The target is a thioesterase family protein from Roseobacteraceae, and the binder is a 75-residue miniprotein.

Target sequence: MKQDLQIGQCHTLTSVAEPSRSAMALASQGEALPDVFATPFMIADMERACAALLDPLLNSNEVSVGARIEVSHTAPTPIGSAVSATATFTEHAGALYWFDVIAQDAAGQIGKGRIARAIVDRATLMSTAGARG

Starting binder: SSEEEFAELLAEISFFELATEMFEEALKNGEDTSEFKKFFRKLFGDPGFDGDDPTYVIDFTPEMAAELKELYKKS

In silico complex, binder last:
């Protein structure tokens, strides 16, 4: 990396709970699921917020990848509502960068947890992916 | 090649960002989403909200990347 993250450095991104992001869009035939913002999209927003803190600091041969996610989705959000995800850098431990993450809607917090990301060499990532495929 | 394209995408955006964008595009285009639904179900179980408020613990694995790569090749 060009330089290290500062503990407590944060990034917030916003999105909208579009109909394509509803739990109903993930429902199997005959399943009755609520028309609310689906967990995978909340987690995607959280991951994007973490990556946004790392991306400016990466050397040209470096990429960041997800390592571990420990999150709870604790409140429903109506479709059409604005949502946000905030990542806060808390710790660089070994190869891992840890972030506290919070997701919110207009009524308050809808999810929280922590996420670890690793910085890896681009060429090593491509070699590992090819070997598995 | 599609393998090189996939690797470049994972180098630039997060795994879940890519997976959710591919799903949304398939929905928008009226394409079959059944394999995406299976993929998300494996990771999260039921996509609905319930009162038990489970904590999702996911370790990123090469197997997950390979599964998403197969979905990318078919899209």
């Amino acid at each position: 990396m060009k330089q290290d993250l500062q503990i407590g450095q944060c990034h917030t991104l916003t999105s909208v709970a579009e109909p394509s992001r509803s739990a109903m869009a993930l429902a199997s035939q005959g399943e009755a699921l609520p028309d609310v913002f689906a967990t995978p999209f909340m987690i995607a927003d959280m991951e994007r917020a973490c990556a946004a803190l790392l991306d400016p600091l990466l050397n040209s041969n470096e990429v960041s990848v997800g390592a571990r996610i420990e999150v709870s989705h604790t409140a429903p959000t109506p479709i059409g509502s604005a949502v946000s995800a905030t990542a806060t850098f808390t710790e660089h431990a070994g190869a891992l960068y840890w972030f506290d993450v919070i997701a919110q809607d207009a009524a308050g917090q809808i999810g929280k947890g922590r996420i670890a990301r690793a910085i890896v060499d681009r060429a090593t990532l491509m070699s590992t992916a090819g070997a598995r495929g | 090649s599609s393998e090189e394209e996939f690797a470049e995408l994972l180098a630039e955006i997060s795994f879940f960002e890519l997976a959710t964008e591919m799903f949304e595009e398939a929905l928008k285009n009226g394409e079959d989403t059944s394999e995406f639904k299976k993929f998300f179900r494996k990771l999260f179980g039921d996509p609905g909200f319930d009162g038990d408020d489970p904590t999702y613990v996911i370790d990123f694995t090469p197997e997950m990347a390979a599964e998403l790569k197969e979905l990318y090749k078919k899209s």

The target's site includes a helical face bearing P40, F41, I43 and A44, a strand running from V63 to H73, and a helix carrying M126. All structures and binding effects described here are calculated, not measured. Each round mutates the working design, the best binder so far, and is compared with it.

Round 1. What does A7E+T20V+D59T do?

Prediction: Affinity is lower. In the binder's first helix, A7 rested against target M126, whereas glutamate only grazes target T128. In the second helix, V20 keeps target F41 but trades P40 for A44. On the binder's strand, T59 loses the salt bridge to target R68. The pose also shifts, and no single mutation can be blamed.

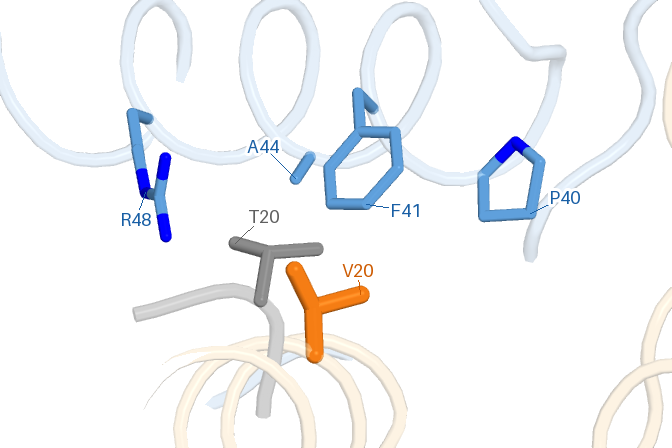
T20V near target P40, F41 and A44, with the old side chain gray, the new one orange and target residues blue. Only one of the repeated predictions is pictured each time, with dashes for its possible hydrogen bonds; the text follows the consensus of the predictions, so the two can differ.

Round 2. How does E24N+F40Y+Y56L fare?

Prediction: Binding is weaker. In the second helix, the shorter, neutral N24 gives up a hydrogen bond to target S20 and a salt bridge to target R21. In the third, Y40 keeps target P40 but loses L26. On the strand, L56 retains its backbone hydrogen bond with target V71 but no longer reaches T39.

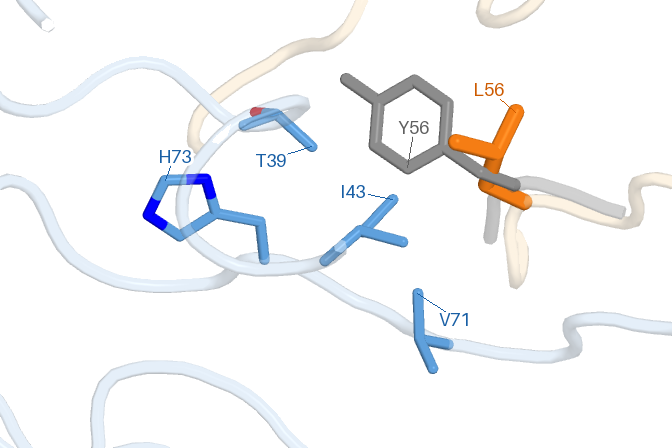
Y56L beside target T39 and V71.

Round 3. What happens with F16Q, in the second helix?

Prediction: The effect is negative. The phenylalanine lay against target I43, A44 and I69, and with glutamine the complex cannot be modelled reliably. A polar amide is probably a poor match for this hydrophobic patch.

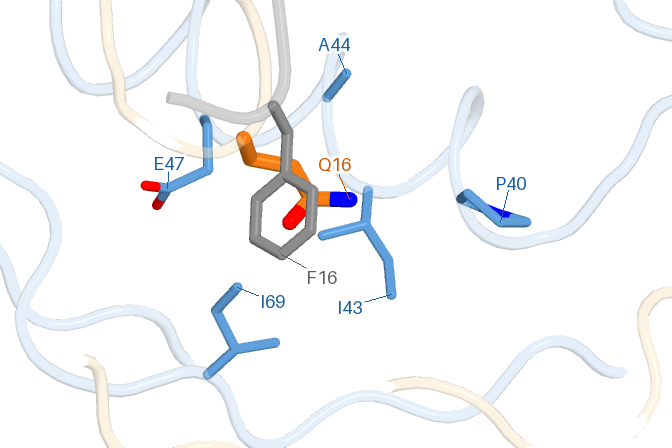
F16Q with target I43, A44 and I69.

Round 4. What comes of E24D+F44Y+Y56F?

Prediction: Affinity is much lower. No dependable binding geometry emerges, so the new contacts are unknown. The mutations shorten the binder's link to target S20 and R21, add a hydroxyl to a third-helix ring facing target P40 and I43, and remove one from the ring by target T39.

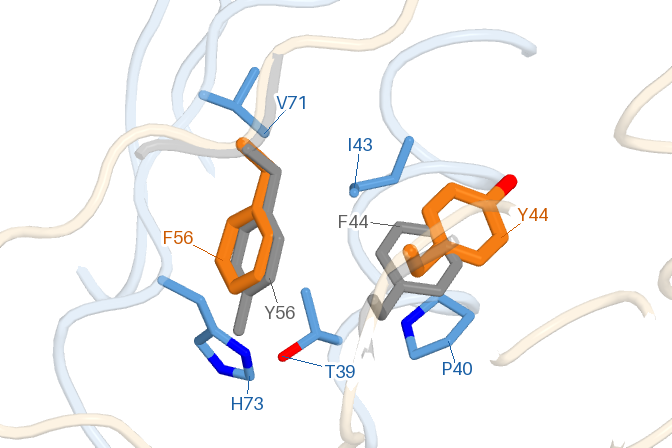
Y56F and F44Y near target T39, P40, I43 and V71.

Round 5. How does T20V+D59T behave?

Prediction: Binding is weaker, and the binder's placement is uncertain. The pair removes a hydroxyl near target P40 and F41 and the charge that met target R68. It is therefore unfavorable even without A7E, though either member could be responsible.

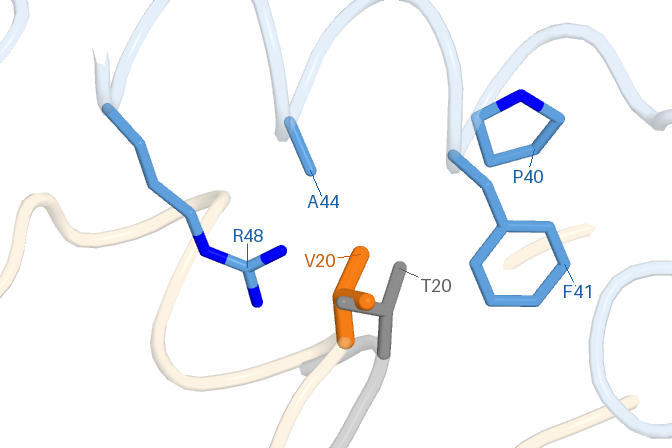
T20V alongside target P40 and F41.

Round 6. What does E63M do in the fourth helix?

Prediction: The effect is negative. Glutamate only brushed target R132, and methionine finds no lasting partner. The pose moves, and binder E17 loses its salt bridge to target R48. The slim contact at position 63 does not explain this rearrangement.

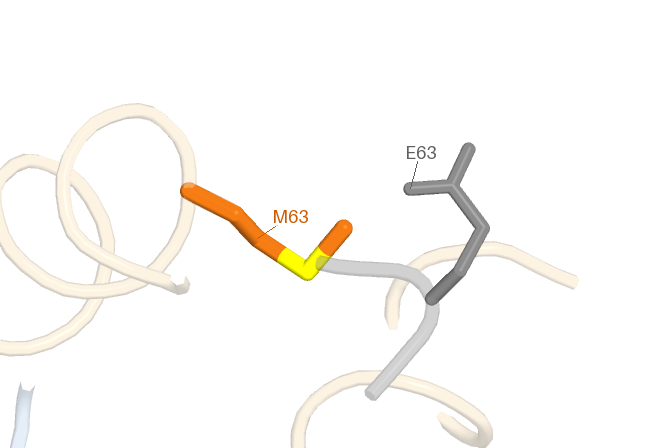
E63M, with the old binder laid onto the new pose and no target residue close enough to draw.

Round 7. What follows from A7L?

Prediction: Affinity is higher. Leucine keeps alanine's contact with target M126 and also reaches A129. A larger nonpolar side chain plausibly covers more of this hydrophobic stretch of helix. A7L enters the working design.

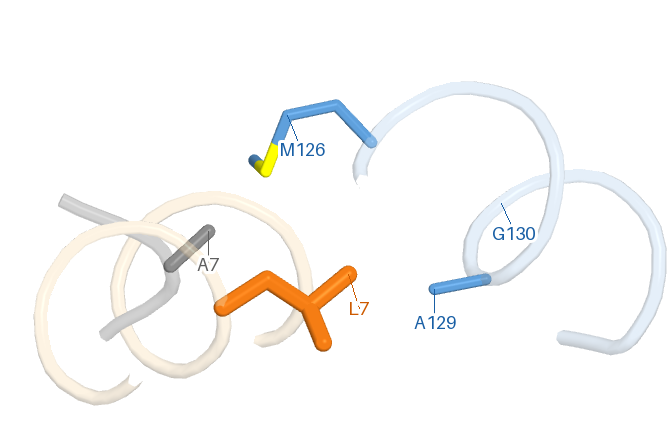
A7L next to target M126 and A129.

Round 8. How does I58V fare on the strand?

Prediction: Binding is weaker. The backbone hydrogen bond with target I69 survives, but binder F16 loses target E47 and binder F44 loses target T39. The methyl group that valine lacks may help support the surrounding packing.

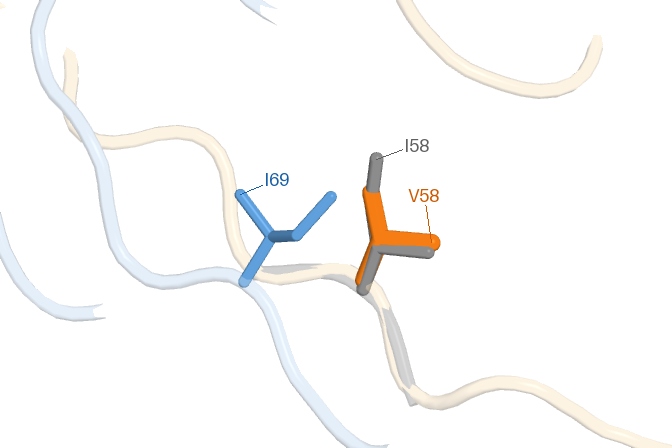
I58V beside target I69.

Round 9. What happens with E12V+F60I?

Prediction: The effect is positive. In the first helix, E12 hardly met target R122, while V12 makes a backbone hydrogen bond with target G66. In the loop after the strand, I60 keeps target G66 and A67, including the backbone bond to A67, but drops R68 and I69. Binder L9 now meets target L125 and M126, as L7 leaves M126. The first helix may be seated better, though the mutations' shares cannot be separated. Both are carried forward.

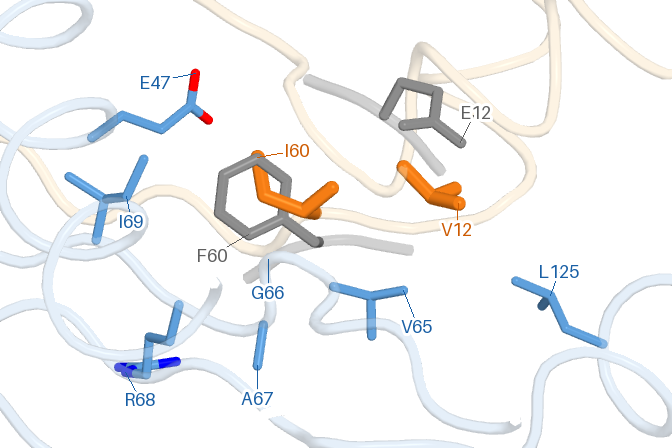
F60I and E12V around target V65, G66 and A67.

Round 10. What comes of F16Y+R41A+F44M?

Prediction: Affinity falls sharply. Y16 keeps phenylalanine's contacts and adds target P40, and M44 still meets target T39, P40 and I43. In the third helix, A41 loses a hydrogen bond to target S28 and a salt bridge to E31. Burying tyrosine's hydroxyl could be costly, but the contacts leave the size of the drop unexplained.

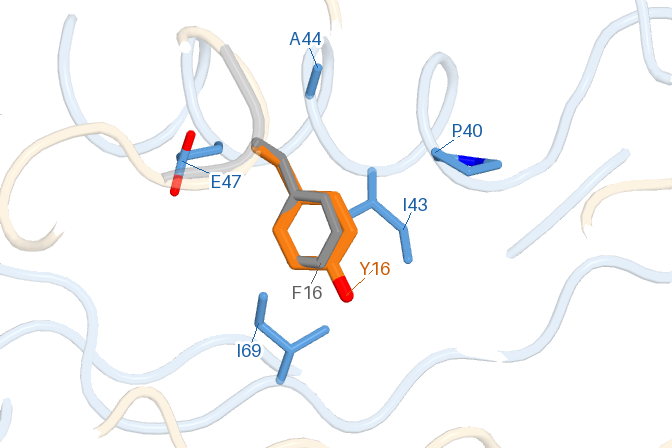
F16Y with target P40, I43, A44 and I69.

Round 11. How does F44Y+P54F behave?

Prediction: Binding is much weaker. Y44 holds on to target P40 but loses T39 and I43. At the start of the strand, F54 only skims target V71 and S72, much as proline did. Both rounds containing F44Y show large predicted losses, suggesting that a hydroxyl fits badly here, though neither isolates it.

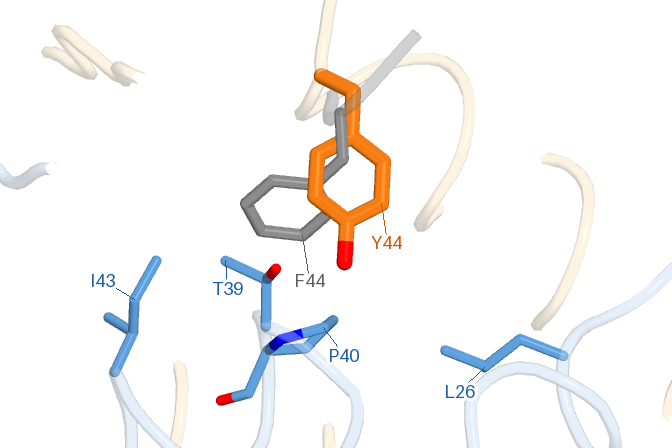
F44Y near target T39, P40 and I43.

Round 12. What does F49H+D59P do?

Prediction: Affinity is essentially unchanged. In the loop before the strand, F49 has no stable partner in the working design, and histidine just brushes target H73, T74 and A75. P59 forfeits the salt bridge to target R68, while binder T55 gains a hydrogen bond to target S72. The bridge seems dispensable in this setting. Neither mutation is kept.

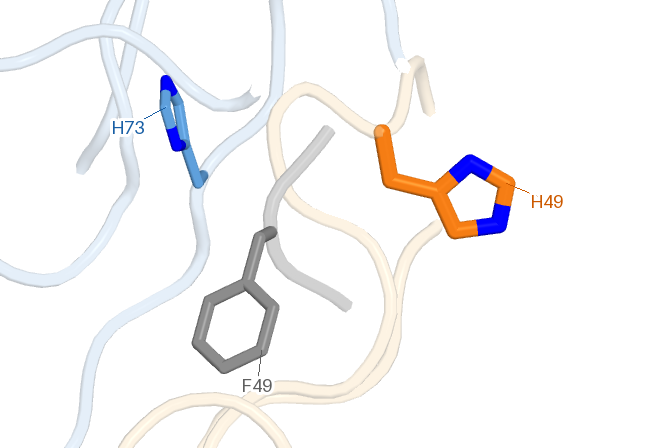
F49H near target H73, with the old binder laid onto the new pose.

Round 13. What follows from R41G?

Prediction: The effect is neutral. Glycine gives up arginine's bonds to target S28 and E31, perhaps cheaply because water competes for such polar partners. This suggests that losing them was not the main problem in round 10. The working design retains R41.

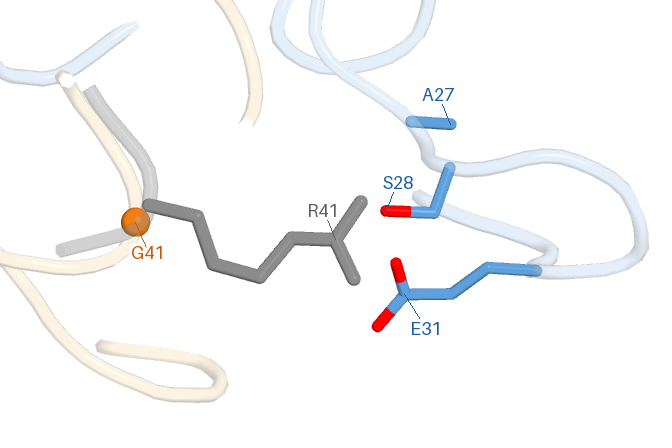
R41G opposite target S28 and E31.

Round 14. How does I60K fare?

Prediction: Affinity is far lower. Lysine keeps the backbone bond with target A67 but loses the packing against it. Binder V12 loses its hydrogen bond with target G66, and binder F15 and F16 lose theirs to target E47. A charge where phenylalanine and isoleucine both fitted probably unsettles the neighboring helices.

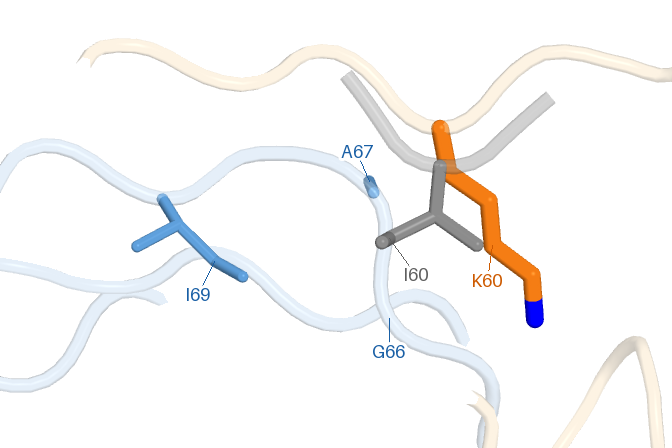
I60K beside target G66, A67 and I69.

Round 15. What happens with F16K+E21Y+V57L?

Prediction: The effect is strongly negative, and no trustworthy arrangement is found. Previously, E21 in the second helix grazed target R48, and V57 on the strand lay against target E70. Lysine at 16 would bring a charge to the I43, A44 and I69 patch of the target, making it a likely but unproven cause.

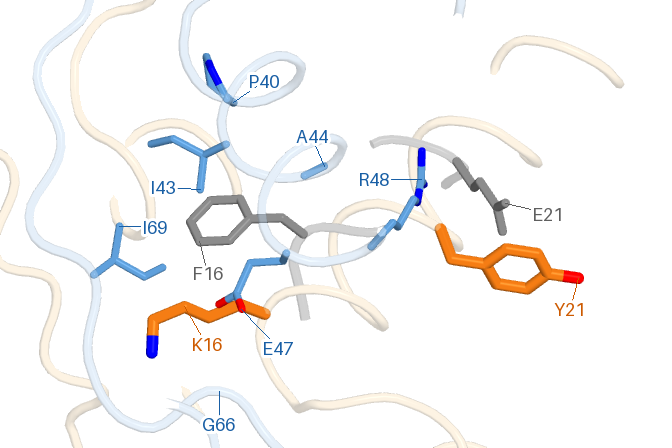
F16K and E21Y with target I43, A44, R48 and I69.

Round 16. What comes of A11I+D52Y+P54G?

Prediction: Binding is stronger. Position 11, in the first helix, has no consistent target contact before or after. In the loop, Y52 settles against target P76, where aspartate had no partner. G54 forms a backbone hydrogen bond with target H73, which proline only skimmed. Glycine's flexibility may let the strand pairing extend, but the gain belongs to the set. All three join the working design.

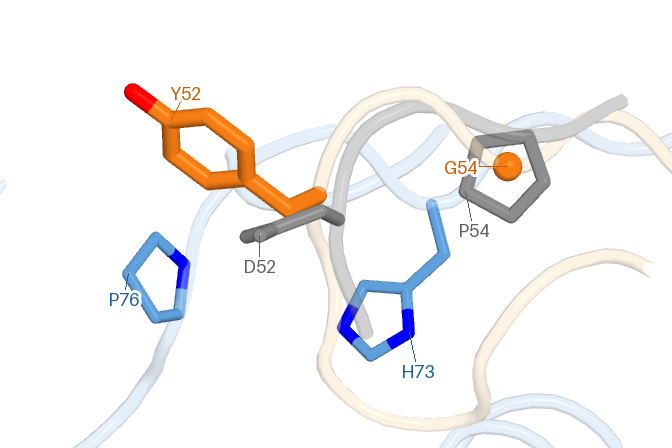
P54G and D52Y at target H73 and P76.

Round 17. How does E24H+F44L behave?

Prediction: Affinity is lower. H24 hydrogen-bonds to the backbone of target S20 and still touches F41, but loses the salt bridge to R21. L44 keeps target P40 and exchanges I43 for T39. Either the lost charge or the lost aromatic ring could matter.

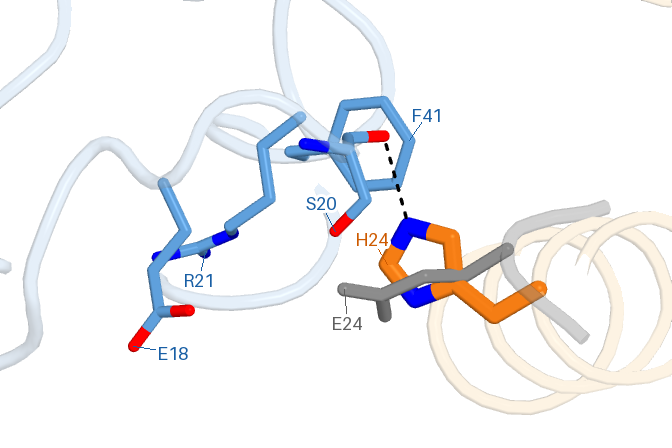
E24H near target S20, R21 and F41.

The best design overall comes from round 16 and carries A7L+A11I+E12V+D52Y+P54G+F60I. Its interface is modelled with confidence, and its predicted binding is much stronger than the starting binder's.

Final binder: SSEEEFLELLIVISFFELATEMFEEALKNGEDTSEFKKFFRKLFGDPGFDGYDGTYVIDITPEMAAELKELYKKS

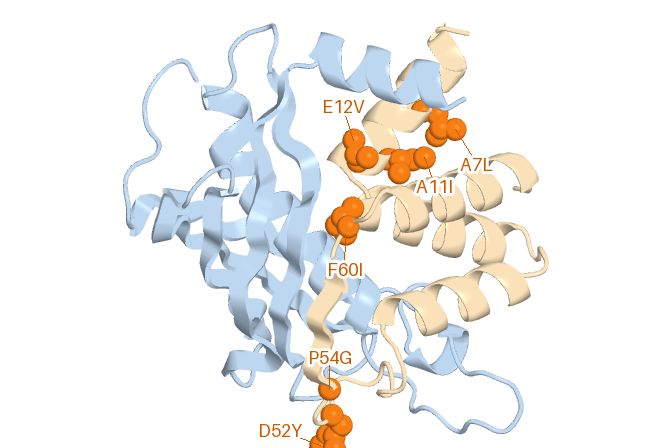
The whole final complex, with the target pale blue, the binder pale orange and side chains that differ from the start as orange spheres.

The predictions favor a binder that covers the target's hydrophobic face and pairs with its strand. Binder F16 sits on target I43, A44 and I69, with F23, F40 and F44 covering the nearby surface around target L26, P40 and F41. Backbone hydrogen bonds join binder G54, Y56, I58 and I60 to target H73, V71, I69 and A67. Isoleucine is preferred to valine at 58, and position 60 suits a nonpolar side chain.

At the margins, the models favor nonpolar first-helix residues such as L7, L9 and V12, and, as part of a set, tyrosine at 52 with glycine at 54. Glutamate at 24, facing target S20 and R21, appears worth keeping, although it was only replaced in combinations. The salt bridges from binder positions 41 and 59 seem less important. The changes to avoid are polar or charged side chains at 16, lysine at 60, methionine at 63 and probably tyrosine at 44.